Side-chain changes in a nanobody against a Bacillota nucleotidyltransferase

A protein surface that mixes hydrophobic side chains, acidic groups and exposed backbone sets a binder competing tasks. Its nonpolar parts favor being covered, whereas its polar groups give up their water at a cost unless they receive new partners. The site considered here, formed by helices and loops of a nucleotidyltransferase from Bacillota, posed this problem to a nanobody. All structures and all statements about binding below came from computation, and none from experiment.

Target sequence: MTAKALERIEELGVSLAKRESCLALLGLGSVGKELKRCDEYSDLDFFVIVREGSKMDYLNDLDWLNEVKPLVYSFRNTVDGYKVLFNDGVYGEFAVFEEREMNAIGYSEGRFIFRKDGCHVSEQPVVEIREIKEDNIDFALNELLTNLLVGMQRYRRGEKLAAQRLIEYHAVNRLLSIYHHFADEENDFVDAYNLERRVEFRFPTLANLLPSFVQGIDRVPSSAKALLDFTLTLGMLNEAMVKEIEALL

Starting nanobody sequence: EVQLVESGGGVVQPGGSLRLSCAASGFTLSKYKMYWYRQAAGIERELIAAIMIKEYKQYVDSVKGRFTISRDNSENTMYLQMNSLRAEDTGLYYCARFSDLLVPVPDPNGPDSWGQGTLVTVSS

Predicted complex (target, then binder):
Amino acid sequence: MTAKALERIEELGVSLAKRESCLALLGLGSVGKELKRCDEYSDLDFFVIVREGSKMDYLNDLDWLNEVKPLVYSFRNTVDGYKVLFNDGVYGEFAVFEEREMNAIGYSEGRFIFRKDGCHVSEQPVVEIREIKEDNIDFALNELLTNLLVGMQRYRRGEKLAAQRLIEYHAVNRLLSIYHHFADEENDFVDAYNLERRVEFRFPTLANLLPSFVQGIDRVPSSAKALLDFTLTLGMLNEAMVKEIEALL
Amino acid sequence: EVQLVESGGGVVQPGGSLRLSCAASGFTLSKYKMYWYRQAAGIERELIAAIMIKEYKQYVDSVKGRFTISRDNSENTMYLQMNSLRAEDTGLYYCARFSDLLVPVPDPNGPDSWGQGTLVTVSS
């Protein structure tokens, strides 16, 4: 079955291509290069690339969206774009850029729905996106340890929410940033900005352990213990730090 | 049926080099955490180097920068390249295997398989 998001981006492509000032439509994410993961839960993620001086024509008047499918929600969330909901339940996020602006924008490689002759924008960004994966395993393991210690200190002082963020988010993210050094990463799409995106597909065995690392605000000490015990199987950790963390569990 | 056979030990002068080999049979070496231990006279056996799943390697401070653990999957053999050897490096060197990926490093219960050891003597 074709996802509504795929149908919508194609419909937008047909409509936008008729506008002289619209140079290209660049699909991102599951309507971009990641088509195989597109499903009924996918949203629209795209850039509209327009001629110099035309950007505000598209941002100030959303007729180019409404004439394709009526919007029931529109929210200008940045100077460049909106979050929208179409009346058939398709959610989208987009930005409008003039061609020269694309030289300063970081994004994951997209897919042109169309690109007119004379548009020089590439599916690849000019701006290099820094990898959020960590090559320095020892650094990530020590950041994980310090997050566990400080997180448990916060928890024992009654700051459950701050502790939860340090342990169940920050420490877990340190593990995710290095886990490709310990297990084969399944062939899937890696989000340039978020390590947790699709981790269940990239590391299925680790995914089975995630519920034990993220047990919730009232079980932060149990999450810290599970994460510490697992991390101890990955390499030698500083004994004094481990003892300090264990004393707070 | 699981066997680990160390070789490459010998007598060497301080500052010299040796390369130890650990030939594995009965299992695929690259699917396990593999370790080098050493035992000097009057001292407990100590972990000195580890190679984890894939290529993550760890060393104790006393050998860091001087020893390199590696493996050759086509030969099912692990190596320990020992450079800048010192008298205190003298001892019996063992390779070891751990069968359980979910046990701590180092496992307090010890490895599930050991070699017989190869003697390294660093003498002036």

Residues were numbered sequentially along each chain, without an antibody numbering scheme. In the starting model, the nanobody's second binding loop, CDR2, placed Ile53, Lys54 and Tyr56 around target Phe182, while its Gln58 joined framework Leu47 against target Met236. CDR3 lay along the target stretch from Phe230 to Gly235, which Lys33 of CDR1 also reached. This design was the first running best, and each round tested changes made to the running best of the time.

Round 1 changed valine 103 to histidine in CDR3, and predicted affinity decreased. Val103 had only grazed target Thr233, and the variant could not be placed reliably on the target. So slight a contact did not explain the loss, although a larger, polar ring may have suited the loop poorly.

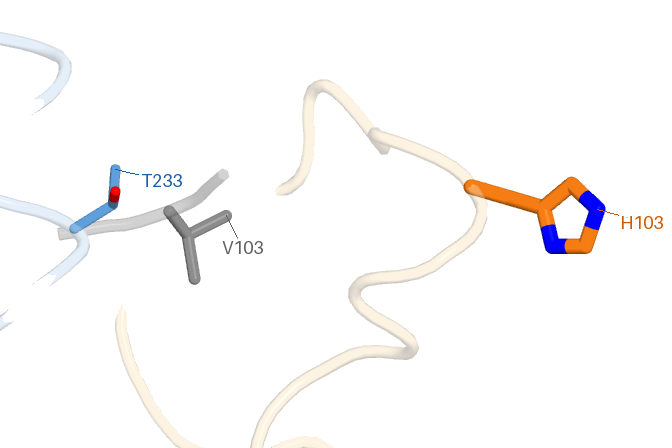
Valine 103 to histidine near target Thr233, overlaid on the earlier pose, with the old side chain in gray, the new one in orange and the target in blue. Each close-up shows one of several predicted models, with close polar atoms joined by dashes; the discussion ignores those that don't recur across predictions.

Round 2 combined lysine 33 to proline in CDR1 with leucine 101 to serine in CDR3, giving a predicted loss. Lys33 had formed a hydrogen bond to the backbone of target Thr233, a residue that Leu101 only brushed. No dependable pose emerged. Proline may have strained its loop, or serine may have weakened local packing, but the effects could not be separated.

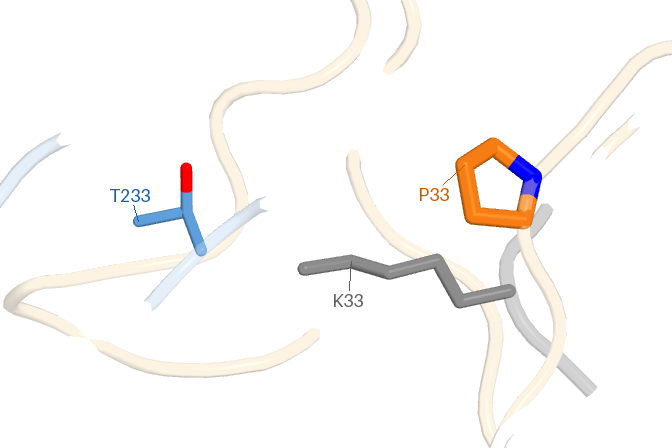
Lysine 33 to proline, shown with target Thr233.

In round 3, lysine 33 to asparagine was paired with valine 105 to tryptophan in CDR3, and computed binding went down. Besides the bond from Lys33 to target Thr233, the changes put at risk the packing of Val105 against target Thr233 and Gly235 and its backbone hydrogen bond with target Leu232. The variant's placement was uncertain. An indole could plausibly crowd such closely approaching main chains, though that change was not tested alone.

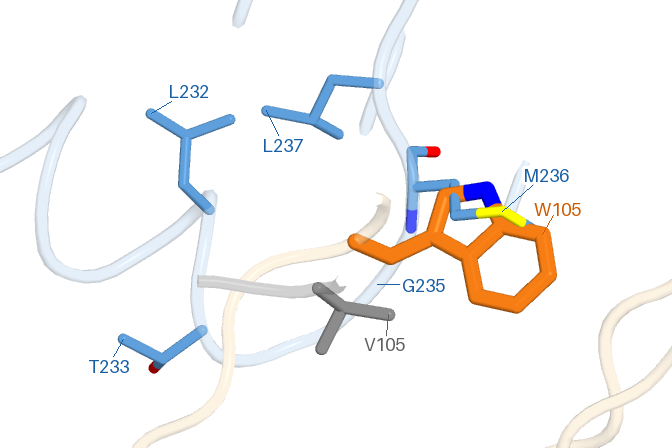
Valine 105 to tryptophan, overlaid on the earlier pose, with target Leu232, Thr233, Gly235, Met236 and Leu237.

Round 4 changed isoleucine 53 to valine and lysine 54 to glycine in CDR2, and predicted affinity decreased. Both original residues had rested against target Phe182. Lys54 had also contacted target His181, hydrogen-bonded to the backbone of His180 and formed a salt bridge with Asp184. The variant had no trustworthy pose, but shortening both side chains presumably sacrificed packing along with the charge.

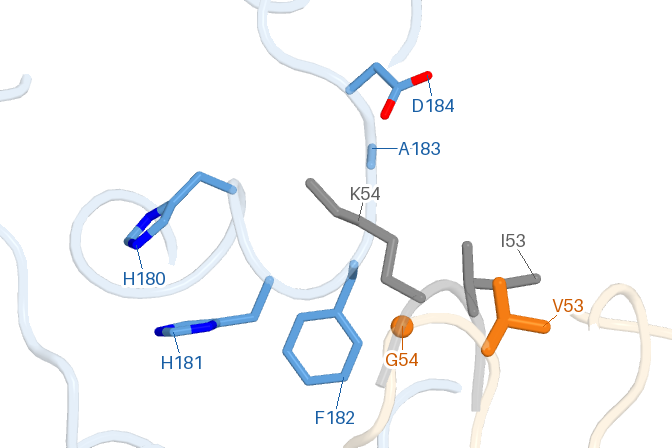
Isoleucine 53 to valine and lysine 54 to glycine, beside target His180 through Asp184.

Lysine 54 to tyrosine and tyrosine 56 to valine, made together in round 5, produced a predicted loss. Tyr56 had covered target Ile137, Leu141 and Phe182 while hydrogen-bonding to Asp138. The new contacts could not be established. On chemical grounds, tyrosine could not replace the lysine's salt bridge to target Asp184, and valine lacked the reach and hydroxyl of tyrosine, so either change may have contributed.

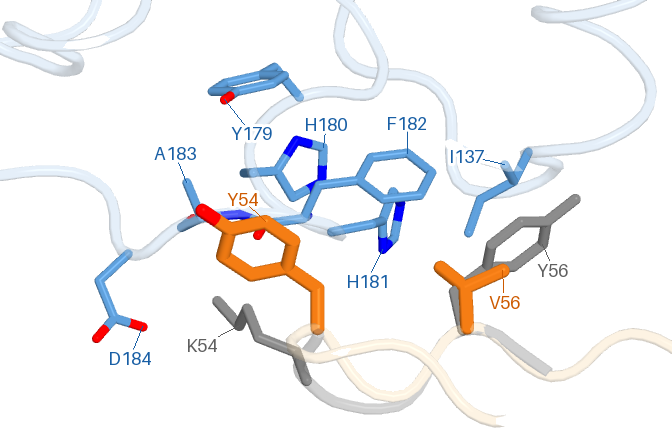
Lysine 54 to tyrosine and tyrosine 56 to valine, overlaid on the earlier pose, with target Ile137 and Tyr179 through Asp184.

Round 6 changed glutamine 58 to methionine in CDR2, and computed binding went down. Gln58 had lain against target Gly235 and Met236 and hydrogen-bonded to the backbone of the latter. Although no reliable pose was obtained, the result suggested that this backbone needed a polar partner, since methionine offered similar length without the amide.

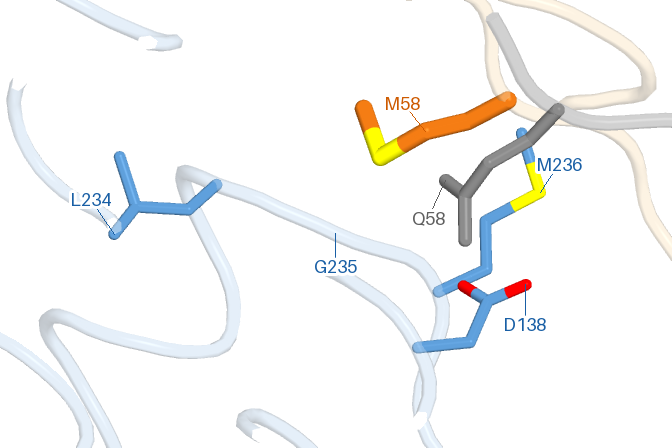
Glutamine 58 to methionine, with target Asp138, Leu234, Gly235 and Met236.

Round 7 changed proline 106 to arginine in CDR3, and predicted affinity increased greatly. Proline had scarcely reached target Met236. Arginine packed against target Met236 and Glu239, hydrogen-bonded to the backbone of Leu237 and formed a salt bridge with Glu239. Its aliphatic stem and charged tip appeared well matched to a nonpolar patch beside an acid.

Elsewhere, Gln58 gained a hydrogen bond to the backbone of target Leu234, Val105 gained packing against that residue, and Pro104 settled against target Leu232, while Lys54 lost its bond to target His180. The Arg106 variant became the running best.

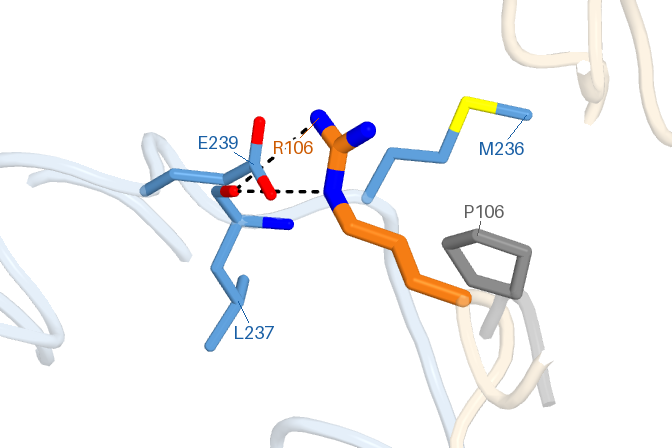
Proline 106 to arginine, with target Met236, Leu237 and Glu239.

In round 8, tyrosine 56 to histidine in CDR2 gave a predicted loss. The smaller ring still met target Ile137 and Phe182, but lost contact with Leu141 and Asp138, including the hydrogen bond. Arg106 also lost its salt bridge to target Glu239. Histidine was probably too short to span both the hydrophobic patch and its acidic edge.

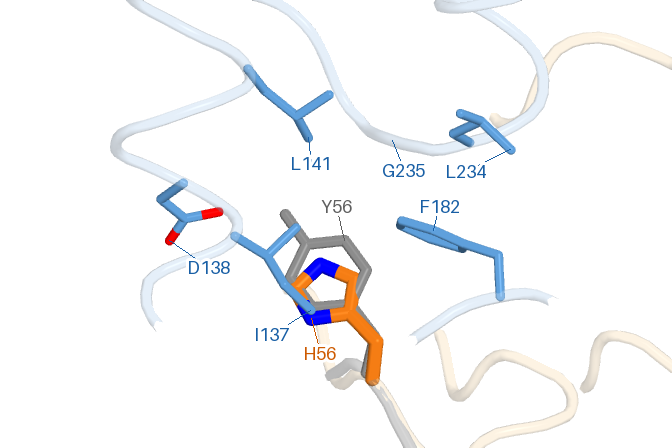
Tyrosine 56 to histidine, with target residues including Ile137, Asp138, Leu141 and Phe182.

Round 9 joined methionine 52 to serine in CDR2 with valine 103 to threonine in CDR3, and computed binding went down. Position 52 exchanged a marginal contact with target Leu234 for one with His181, and position 103 stayed at the fringe of target Thr233. The clearer differences lay elsewhere: Gln58 and Val105 lost their respective hydrogen bond and packing with target Leu234, and Arg106 lost its bond to target Leu237. One or both of the replaced residues may therefore have helped to position their neighbors.

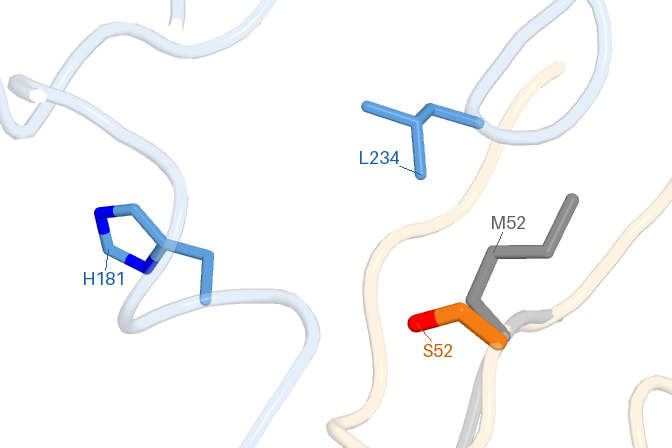
Methionine 52 to serine, with target His181 and Leu234.

Arginine 106 to tryptophan, the CDR3 change of round 10, brought a large predicted loss. Tryptophan kept the packing against target Met236 but made neither the contacts with Glu239 nor the backbone bond to Leu237, and Gln58 lost its bond to target Leu234. This suggested that the value of arginine lay in its charge and hydrogen bonding more than in its bulk.

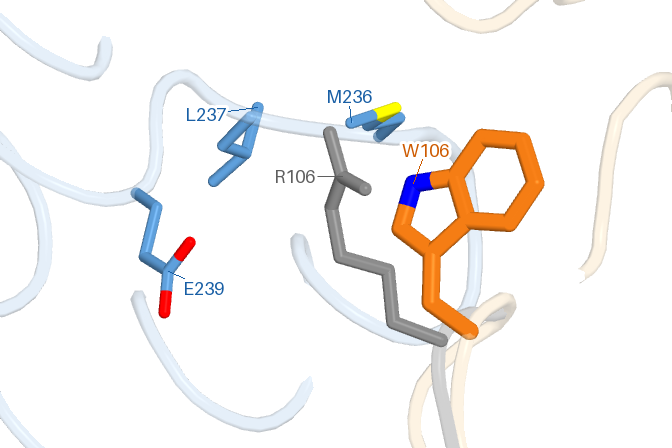
Arginine 106 to tryptophan, with target Met236, Leu237 and Glu239.

Round 11 changed lysine 33 to leucine and lysine 54 to leucine, and predicted affinity decreased sharply. Lys33 had bonded to the backbone of target Thr233, while Lys54 had run along target His181, Phe182 and Ala183 to pair with Asp184. The variant could not be positioned with confidence. Removing the charge opposite Asp184 was a plausible cause, consistent with rounds 4 and 5, but it was again accompanied by another change.

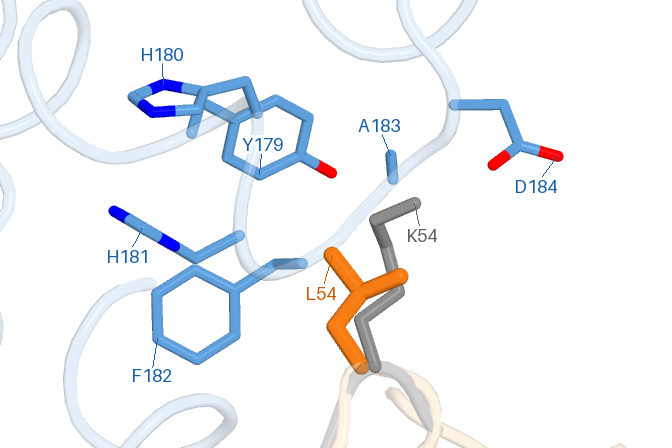
Lysine 54 to leucine, overlaid on the earlier pose, with target Tyr179 through Asp184.

With proline 104 to isoleucine in round 12, computed binding went down steeply. This CDR3 proline had rested against target Leu232, and the variant yielded no reliable pose. Because isoleucine could also supply nonpolar contact, the proline ring may have mattered for its compact shape or its restraint of the loop.

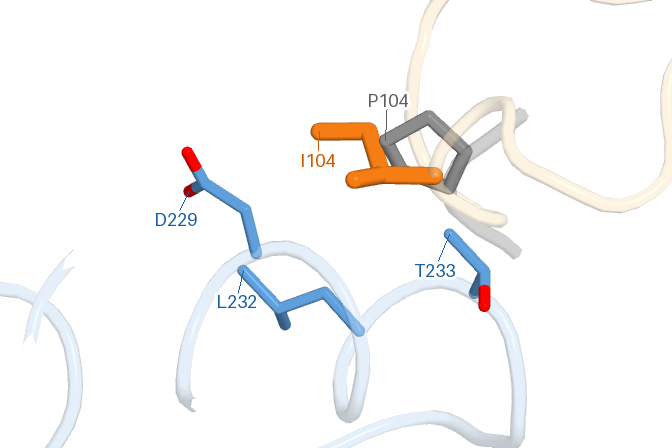
Proline 104 to isoleucine, with target Asp229, Leu232 and Thr233.

Round 13 combined lysine 33 to asparagine in CDR1 with phenylalanine 98 to valine in CDR3, and computed binding went up. Asn33 gave up the bond to target Thr233 and made no persistent contact, and neither residue at position 98 engaged the target steadily. Leu102 also lost its packing against target Phe230. The contacts thus did not explain the gain, and neither change could be credited alone. Both were carried forward with Arg106 in the new running best. The tolerance of Asn33 here cast suspicion on Trp105 in round 3, although the backgrounds differed.

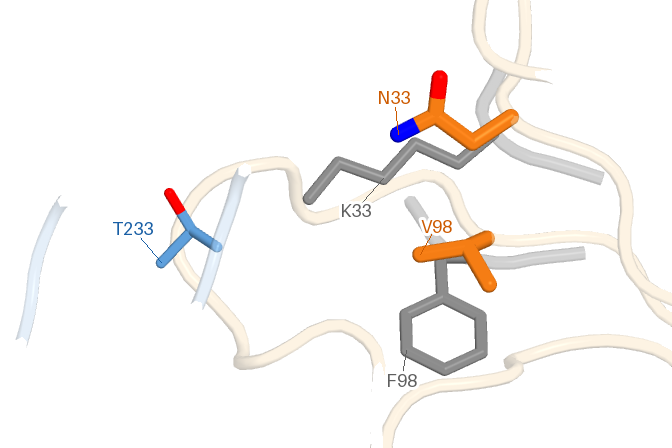
Lysine 33 to asparagine and phenylalanine 98 to valine, with target Thr233.

Round 14 changed valine 105 to glutamine in CDR3, for a predicted loss. Glutamine preserved the backbone bond with target Leu232 and the packing against Thr233 and Gly235, and it added a hydrogen bond to the backbone of Leu234. However, it lost valine's packing against target Leu234 and Met236, and Arg106 also came away from Met236. The added bond apparently did not repay the lost nonpolar fit.

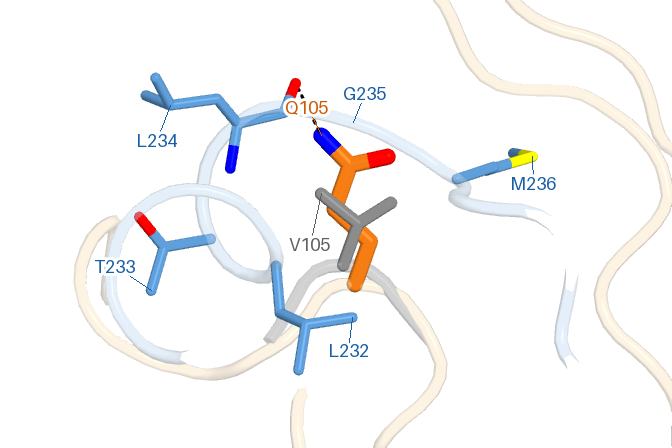
Valine 105 to glutamine, with target Leu232 through Met236.

When round 15 changed tyrosine 56 to isoleucine in CDR2, predicted affinity decreased. Isoleucine retained target Ile137 and Phe182 and picked up His181, but lost Leu141 and the hydrogen bond to Asp138. Arg106 no longer packed against target Met236. Together with the histidine result, this suggested that neither a small ring nor hydrophobicity alone could stand in for tyrosine.

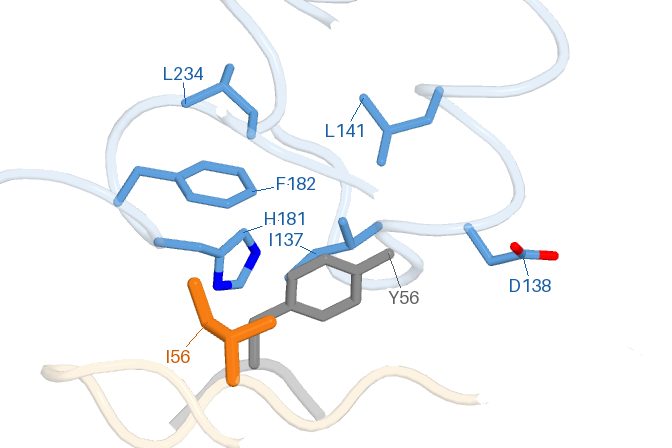
Tyrosine 56 to isoleucine, with target residues including Ile137, Asp138, Leu141, His181 and Phe182.

In round 16, valine 103 to alanine in CDR3 caused a large predicted loss. Valine had made only glancing contact with target Thr233, too little to account for the result, and the variant had no dependable pose. Since the variants bearing histidine or threonine here had also ranked lower, a branched nonpolar residue may have supported the shape of the loop.

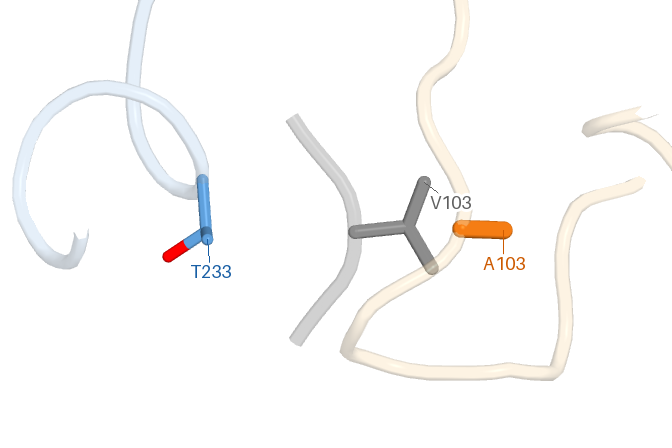
Valine 103 to alanine, overlaid on the earlier pose, with target Thr233.

Round 17 changed alanine 50 to proline in CDR2, and predicted affinity was essentially unchanged. Proline turned a marginal contact with target Met236 into packing, and nanobody Val60 also met that residue. Meanwhile, Val105 lost its contact with Met236, and Gln58 lost its bond to target Leu234. These differences appeared to cancel, and the running best kept Ala50.

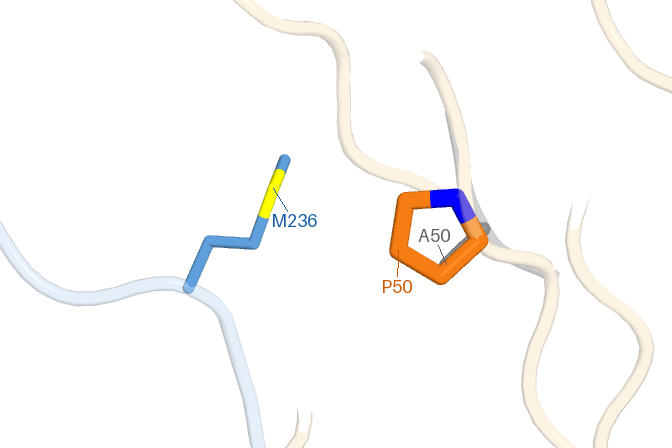
Alanine 50 to proline, with target Met236.

The best design overall was that of round 13, which carried lysine 33 to asparagine, phenylalanine 98 to valine and proline 106 to arginine. Its computed binding ranked far above that of the start, and its interface was predicted with moderate confidence.

Final nanobody sequence: EVQLVESGGGVVQPGGSLRLSCAASGFTLSKYNMYWYRQAAGIERELIAAIMIKEYKQYVDSVKGRFTISRDNSENTMYLQMNSLRAEDTGLYYCARVSDLLVPVRDPNGPDSWGQGTLVTVSS

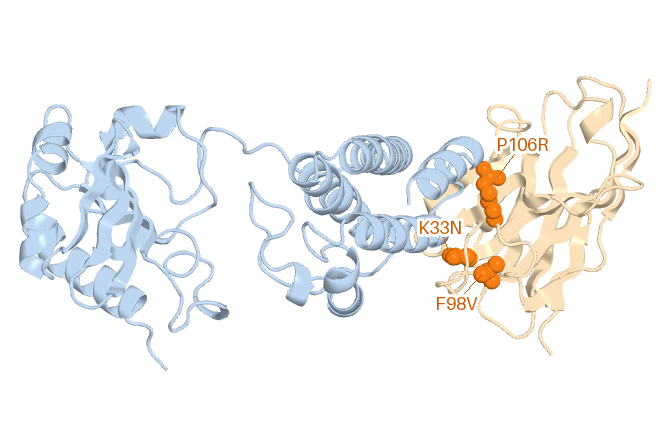
The final complex, with the target in pale blue, the nanobody in pale orange and the side chains that differ from the start as orange spheres.

Taken together, the predictions favored a binder that covered the nonpolar surfaces around target Phe182 and Met236 while supplying partners to the nearby acids and backbone. The clearest case was arginine at position 106, opposite target Glu239. Tyrosine at 56 spanned target Ile137, Leu141 and Phe182 and bonded to Asp138, and glutamine at 58 served the target backbone at Leu234 and Met236. Lysine at 54 paired with target Asp184, although it was only ever changed in combination. In CDR3, the predictions favored proline at 104 and compact, branched valines at 103 and 105, with framework Leu47 helping to cover target Met236. Asn33 and Val98 were favored only as a pair. The changes to avoid, by these predictions, were removing positive charge opposite the acids, replacing the hydrogen-bonding side chains at 56 and 58 with nonpolar ones, and disturbing positions 103 to 105, even where direct contact with the target looked slight.